User: How does a small protein grip a site that offers an exposed strand edge, aromatic rings and scattered charges? The target is a YubB ferredoxin-like domain-containing protein from Megasphaera.

Target sequence: MANHVQNVLLVERQATQAVRKYVQRPENLFDFTTILPLSNASLEEKIRCWGTKENAMGAVFHKEDGSFSFQTLNAPPLPVIEQLSKKFPNCTFTLRWADEGGGICGEAAYRNGYEQYSLYPADGTRWQEELYELCWGQPMYIEGVNQPCKN

Starting minibinder: QFLAQIYFRPENEEFARIFIERLLEQAKKEPGGEDGDVEIAVKFIADDSDNGWFKIRVYARKKQ

Co-folded model of the target and the binder:
Amino acid sequence: MANHVQNVLLVERQATQAVRKYVQRPENLFDFTTILPLSNASLEEKIRCWGTKENAMGAVFHKEDGSFSFQTLNAPPLPVIEQLSKKFPNCTFTLRWADEGGGICGEAAYRNGYEQYSLYPADGTRWQEELYELCWGQPMYIEGVNQPCKN
Amino acid sequence: QFLAQIYFRPENEEFARIFIERLLEQAKKEPGGEDGDVEIAVKFIADDSDNGWFKIRVYARKKQ
Repeated sequence: MANHVQNVLLVERQATQAVRKYVQRPENLFDFTTILPLSNASLEEKIRCWGTKENAMGAVFHKEDGSFSFQTLNAPPLPVIEQLSKKFPNCTFTLRWADEGGGICGEAAYRNGYEQYSLYPADGTRWQEELYELCWGQPMYIEGVNQPCKN
Repeated sequence: QFLAQIYFRPENEEFARIFIERLLEQAKKEPGGEDGDVEIAVKFIADDSDNGWFKIRVYARKKQ
């Protein structure tokens, strides 16, 4: 049973068209193989090289803010974003992610192959809830049903 | 209140400080921070992550 992680990748406006052309394939608007090709890779190689066990699923490009959204299994594809930043070295790439339950969530920024920072909100914070809502387009908690205890 | 854990390389230490305004804004959104009487506390973590990364924990707390 796989856990889905929703990813939102922000690309600087001046590079959005070039990045779109670089990463897209007919069947996938954000194809990891354009960035980090793997030939006949095993599951273990995908996890090691891409940081996640399968290629991006359900990729969409959002013209209104120049972002991509896509899902991965169990983990965000941080090595893929790092490599993409090498191909466009004058651009900062910011990835935000949250899994289905919100317990795996974070934000990281990459420029020219270097992670600028990675940030992991604490459980129970509004920050965690905001990342979830950004990634999934819906509230993390349903009012009156699963709201967290307040300290 | 514990807000987040942040990783960065030593050469990016000033980058973490540039986040101060963002961290304060986030702290004001948390329960009990709505009054605007909050401050940010940062703790550097000395641990076995000796690979050149700094690890910090960020907290919000009431002034006084």

Model: It has to satisfy backbone hydrogen bonds while covering nonpolar surface. Here, the binder's first strand pairs with target Ser118, Tyr120 and Ala122, and its helix lies over target Tyr117 and Trp127. All structures and effects are computed rather than measured. Swaps are always in the binder, and residues numbered above 64 are the target's.

User: What does L3F/R22K/W53Y do? Leu3 pairs with Ala122, Arg22 forms a salt bridge with Glu107 near Arg96, and Trp53 touches Glu115.

Model: Predicted binding is weaker. Phe3 adds contact with Thr125 and Trp127, Lys22 keeps the bridge, and Tyr53 hydrogen-bonds to Glu115's backbone. Binder Ala4 leaves Leu119, but the contacts offer no clear explanation.

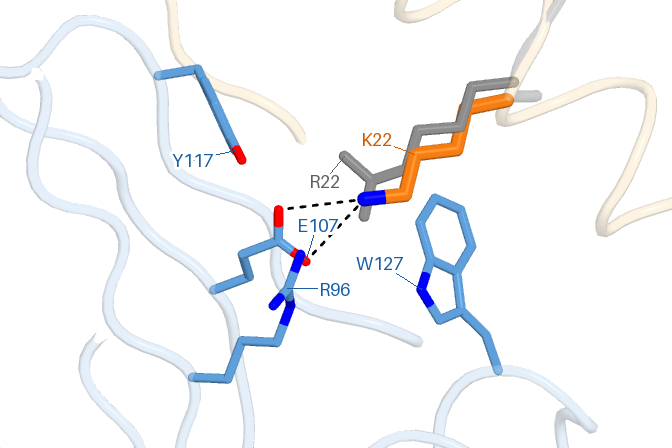
R22K beside target Arg96, Glu107, Tyr117 and Trp127, with the old side chain gray, the new orange and the target blue. Each close-up shows one of several predicted models, with close polar atoms joined by dashes; only those that persist from model to model count as bonds in the text.

User: And F2E/F8V/K29Y? Phe2 rests on Ala122, Phe8 grazes Gln116, and Lys29 bridges to Glu130.

Model: The modelled interaction gets much weaker, with no reliable placement of the binder. Losing a nonpolar contact and a charge pair together may be responsible.

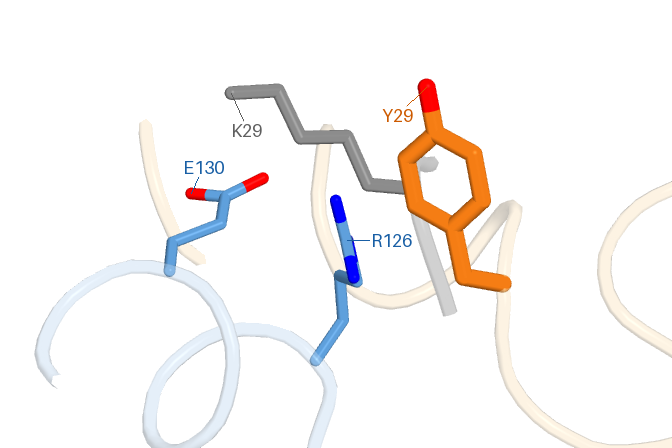
K29Y with target Arg126 and Glu130.

User: Next is L23M/E30A. Leu23 contacts Trp127, while Glu30 lies against Thr125 and Arg126 and hydrogen-bonds to the backbone of Arg126 and Trp127.

Model: This is predicted to bind far worse, and its position is uncertain. Alanine cannot make those side-chain hydrogen bonds, though Met23 could also contribute.

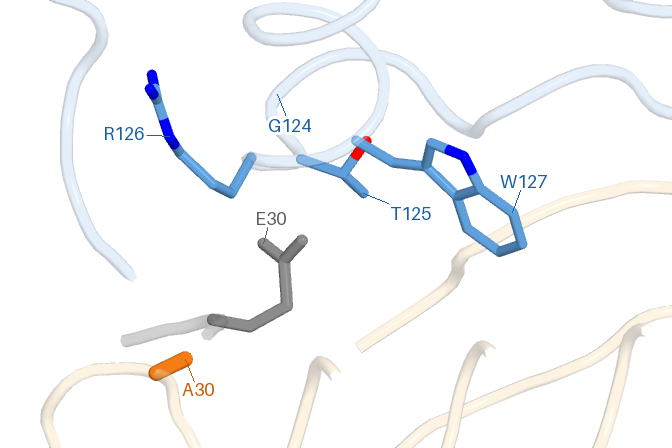
E30A, laid onto the earlier design's pose, with target Gly124, Thr125, Arg126 and Trp127.

User: What about N51R/W53M? Asn51 has no lasting target contact, and Trp53 touches Glu115.

Model: The pair is expected to enhance affinity, making this the incumbent. Arg51 forms a salt bridge with Glu115, Met53 keeps touching it, and binder Arg9 gains Tyr114 and Glu115's backbone. Charge complementarity plausibly helps, although neither swap is isolated.

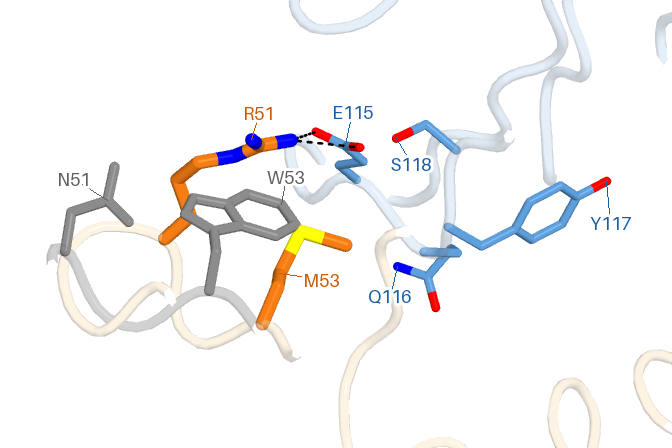
N51R/W53M with target Glu115, Gln116, Tyr117 and Ser118.

User: From there, L3N/Y7F/R9Y? Leu3 pairs with Ala122, Tyr7 pairs with Ser118 and touches Tyr120, and Arg9 holds Tyr114 and Glu115's backbone.

Model: Predicted binding is much weaker. Asn3 and Phe7 preserve the old contacts, but Tyr9 trades its hold for contact with Glu115 and backbone pairing with Gln116, and Met53 leaves Glu115. Removing a positive charge near that glutamate may hurt.

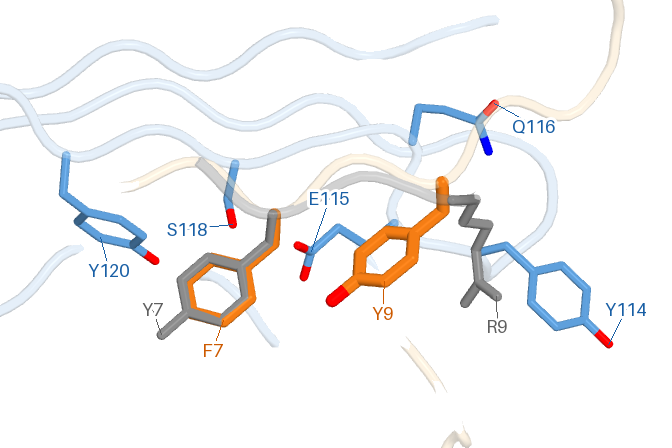
Y7F and R9Y with target Tyr114, Glu115, Gln116, Ser118 and Tyr120.

User: How about L3E/Y7F/R22L? Leu3 and Tyr7 pair with the target strand, and Arg22 bridges to Glu107.

Model: These are predicted to be very harmful, leaving no trustworthy binding arrangement. Adding an acid while removing a base may suit this glutamate-bearing site poorly.

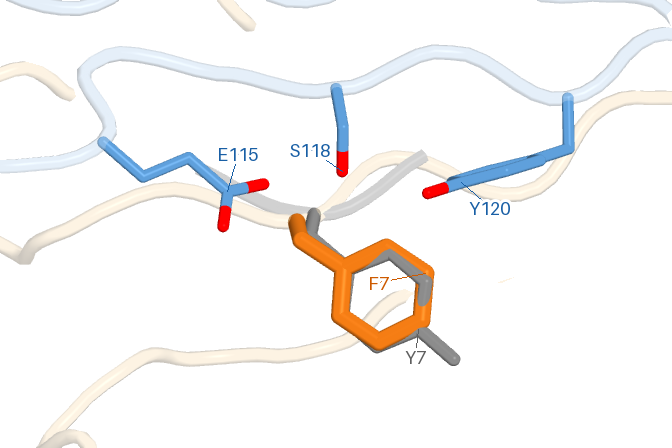
Y7F with target Glu115, Ser118 and Tyr120.

User: And A4F/Q5L/N12T? Ala4 touches Trp127, Gln5 pairs with Tyr120, and Asn12 hydrogen-bonds to Gln116.

Model: This step is expected to reduce affinity sharply. Phe4 reaches Pro121 as well as Trp127 and Leu5 stays paired, but Thr12 loses Gln116. The binder's Arg22 and Gln26 also release Glu107 and Glu130, so the bulky ring may be displacing the helix.

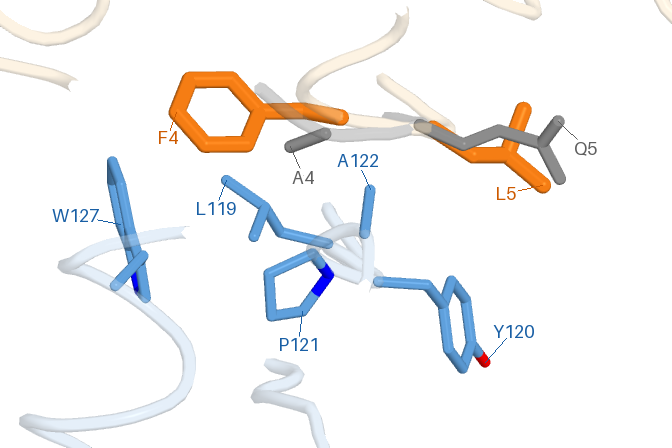
A4F and Q5L with target Leu119, Tyr120, Pro121, Ala122 and Trp127.

User: What of Y7N/F15I/E30Q? Tyr7 engages Ser118 and Tyr120, Phe15 rests on Tyr117, and Glu30 holds the stretch from Thr125 to Trp127.

Model: The modelled interaction gets much stronger, and this becomes the incumbent. Asn7 gives up Tyr120 but adds a side-chain hydrogen bond to Ser118. Ile15 keeps Tyr117, and Gln30 bonds to Gly124's backbone. Binder Phe19 and Arg22 now reach Trp127, with Arg22 leaving Glu107 and the like-charged Arg96. The helix seems better seated, but no single swap can claim the credit.

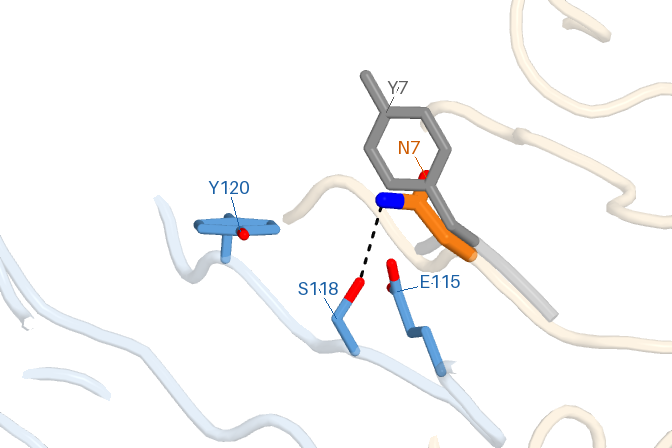
Y7N with target Glu115, Ser118 and Tyr120.

User: Then F19Q/G32D? Phe19 spans Tyr117, Leu119 and Trp127, while Gly32 has no regular target partner.

Model: The variant is predicted to bind much worse. Gln19 loses Tyr117, and Asp32 finds no partner. Binder Gln26 slips off Trp127's surface and Gln30 releases Gly124. A polar amide probably covers this nonpolar patch less well than a ring.

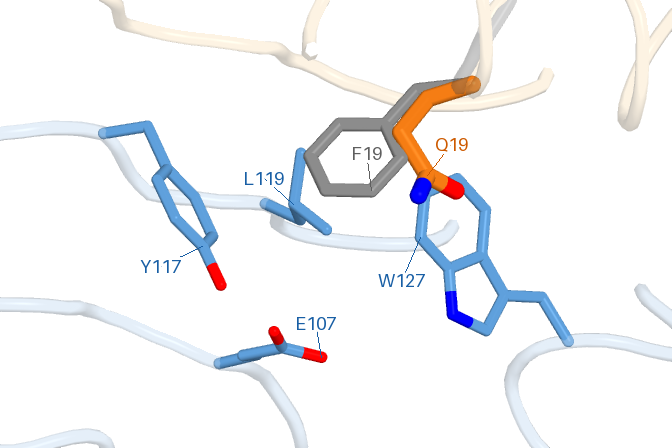
F19Q with target Glu107, Tyr117, Leu119 and Trp127.

User: What about Q5V/G32D? Gln5 pairs with Tyr120, and Gly32 sits outside the interface.

Model: Predicted binding is far weaker. Val5 stays paired and Asp32 remains unengaged, yet Phe19 loses Leu119 and Trp127. Replacing a flexible loop glycine might shift the helix, but the valine is equally suspect.

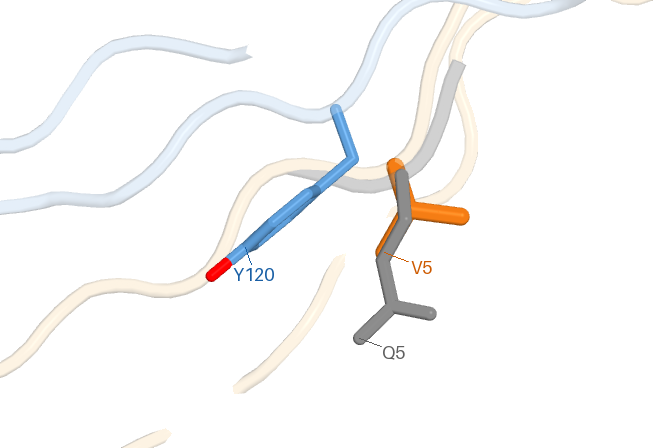
Q5V with target Tyr120.

User: And F19Q/I20H/G32D? Of the three original residues, only Phe19 steadily touches the target, at Tyr117, Leu119 and Trp127.

Model: The modelled interaction gets weaker. Gln19 retains only Tyr117, His20 and Asp32 stay unengaged, and binder Arg9 and Asn12 lose their bonds to Gln116's backbone. Poorer nonpolar cover fits again, though contacts don't explain why the drop is milder than with F19Q/G32D.

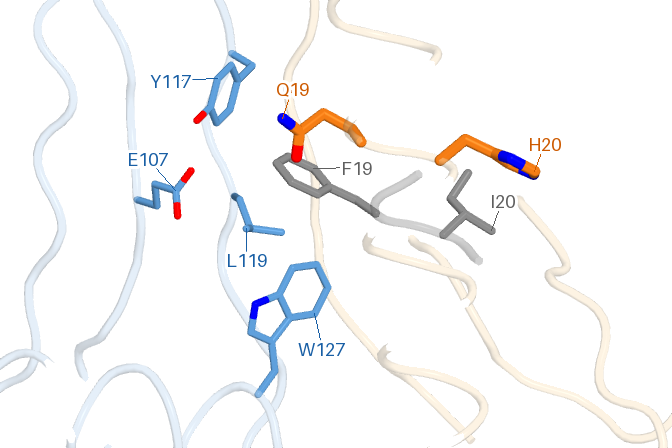
F19Q and I20H with target Glu107, Tyr117, Leu119 and Trp127.

User: How does N12D/F19Q fare? Asn12 bonds to Gln116's backbone, and Phe19 covers the nonpolar patch.

Model: It is expected to reduce affinity greatly. Asp12 merely touches Gln116, Gln19 keeps just Tyr117, and Arg9 loses its bonds to Glu115 and Gln116. Aspartate lacks asparagine's side-chain hydrogen-bond donor, which may compound the loss of the ring.

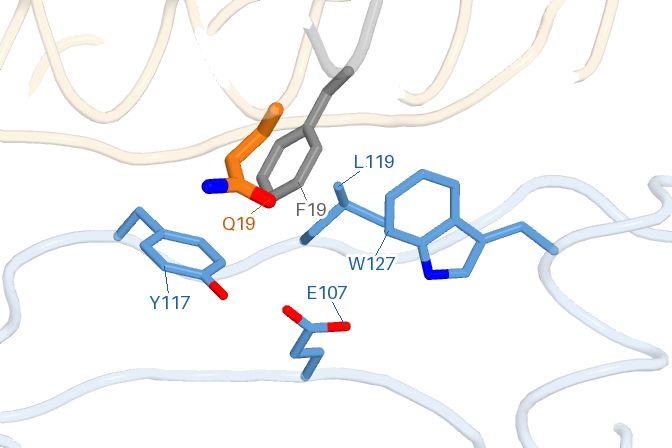
F19Q with target Glu107, Tyr117, Leu119 and Trp127.

User: And F2S/Q26L? Phe2 rests on Ala122. Gln26 lies against Arg126 and Trp127, hydrogen-bonding to Trp127's backbone and to Glu130.

Model: Predicted binding is much weaker. Ser2 only brushes Ala122 and Thr125, and Gln30 releases Gly124. Leu26 keeps the surface contact but cannot make the hydrogen bonds, suggesting that shape alone is insufficient there.

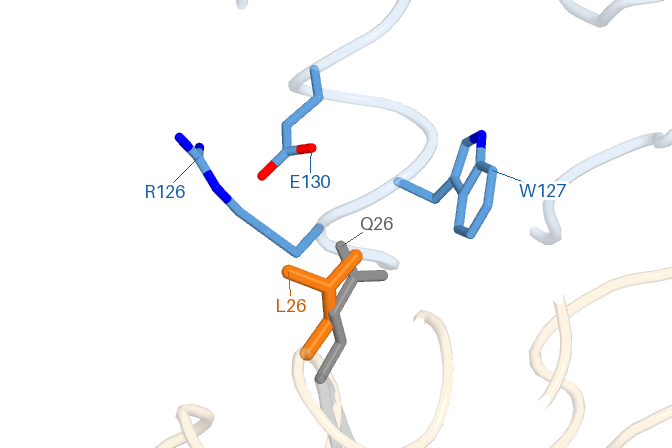
Q26L with target Arg126, Trp127 and Glu130.

User: What does F2K/G32D/R57T do? Phe2 contacts Ala122, while Gly32 and Arg57 have no consistent target contacts.

Model: The combination is predicted to be strongly harmful. Lys2 skims Ala122 and Thr125, Asp32 and Thr57 stay clear, and Phe19 and Arg22 leave Trp127. Glutamate, serine and lysine at position 2 all accompany large losses, hinting at a need for nonpolar bulk.

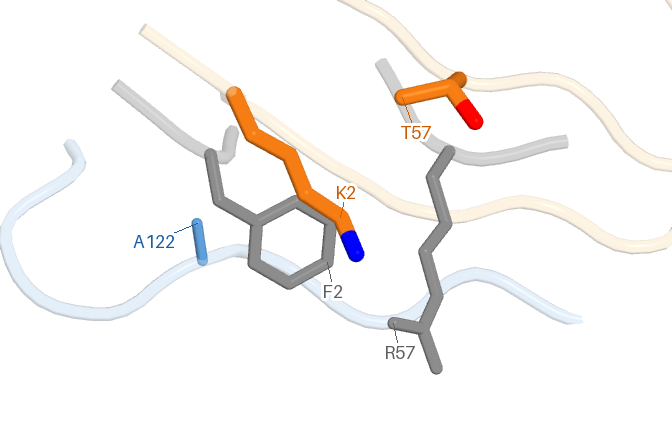
F2K and R57T, with target Ala122 drawn.

User: And Q5V/F19Q/G32D? Gln5 pairs with Tyr120, Phe19 covers its patch, and Gly32 is unengaged.

Model: This is predicted to bind far worse. Val5 stays paired and Asp32 finds nothing, while Gln19 loses Tyr117, Arg9 loses its bond to Glu115's backbone, and Gln30 releases Gly124. The missing ring is again a plausible cause.

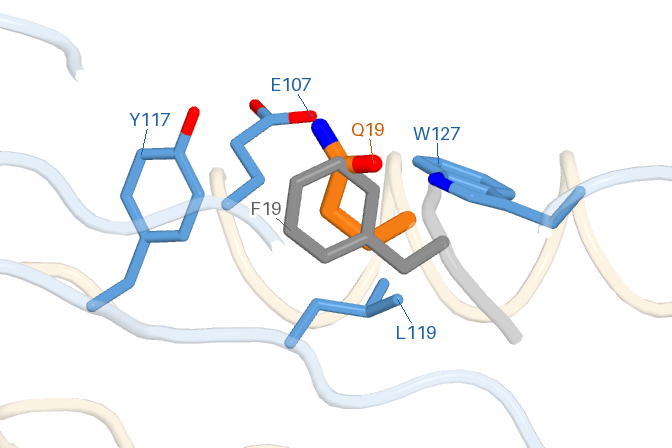
F19Q with target Glu107, Tyr117, Leu119 and Trp127.

User: What about Q5V/F19Q, changing the partner of Tyr120 and the ring over Tyr117, Leu119 and Trp127?

Model: The modelled interaction gets much weaker here too. Val5 keeps its pairing, Gln19 loses Tyr117, and Gln30 releases Gly124. The drop therefore doesn't require Asp32, though the effects of Val5 and Gln19 remain unseparated.

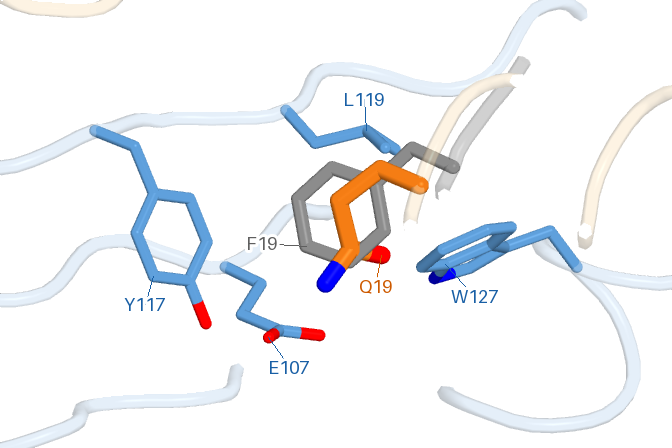
F19Q with target Glu107, Tyr117, Leu119 and Trp127.

User: Which design comes out best?

Model: The incumbent carrying Y7N/F15I/E30Q/N51R/W53M, which is predicted to bind far better than the start and has a confidently modelled interface.

Final sequence: QFLAQINFRPENEEIARIFIERLLEQAKKQPGGEDGDVEIAVKFIADDSDRGMFKIRVYARKKQ

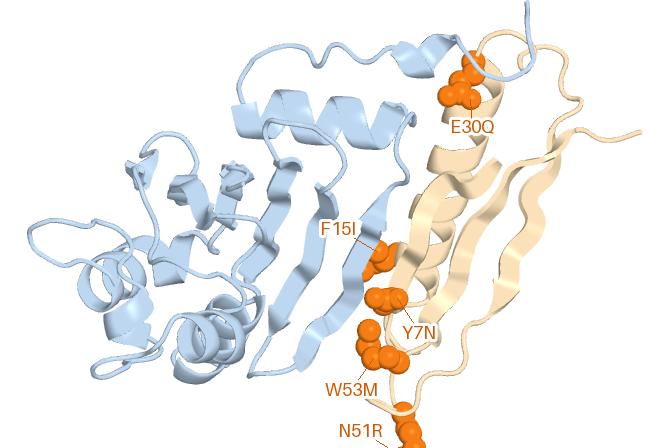
The whole final complex, target pale blue and binder pale orange, with side chains that differ from the start as orange spheres.

User: So what does this target want from a binder?

Model: The predictions favor a strand whose positions 3, 5, 7 and 9 pair with target Ala122, Tyr120, Ser118 and Gln116, beside a helix covering the nonpolar patch. Binder Ile6, Ile15, Phe19 and Leu23 supply that cover over Tyr117, Leu119 and Trp127, with Phe2 on Ala122.

Around it, they favor hydrogen-bonding side chains on the binder: Asn7 for Ser118, Arg9 for Glu115's backbone, Asn12 for Gln116, Gln26 for Trp127 and Glu130, and Gln30 for Gly124. Arg22 lies on Trp127 and bridges to Glu130. Met53 touches Glu115, although Arg51's earlier bridge is absent from the final interface.

They disfavor polar residues at 2 and 19, bulk at 4, nonpolar replacements at 5, 26 and 30, and aspartate at 12 or 32. Since every step combines swaps, each of these preferences is an inference.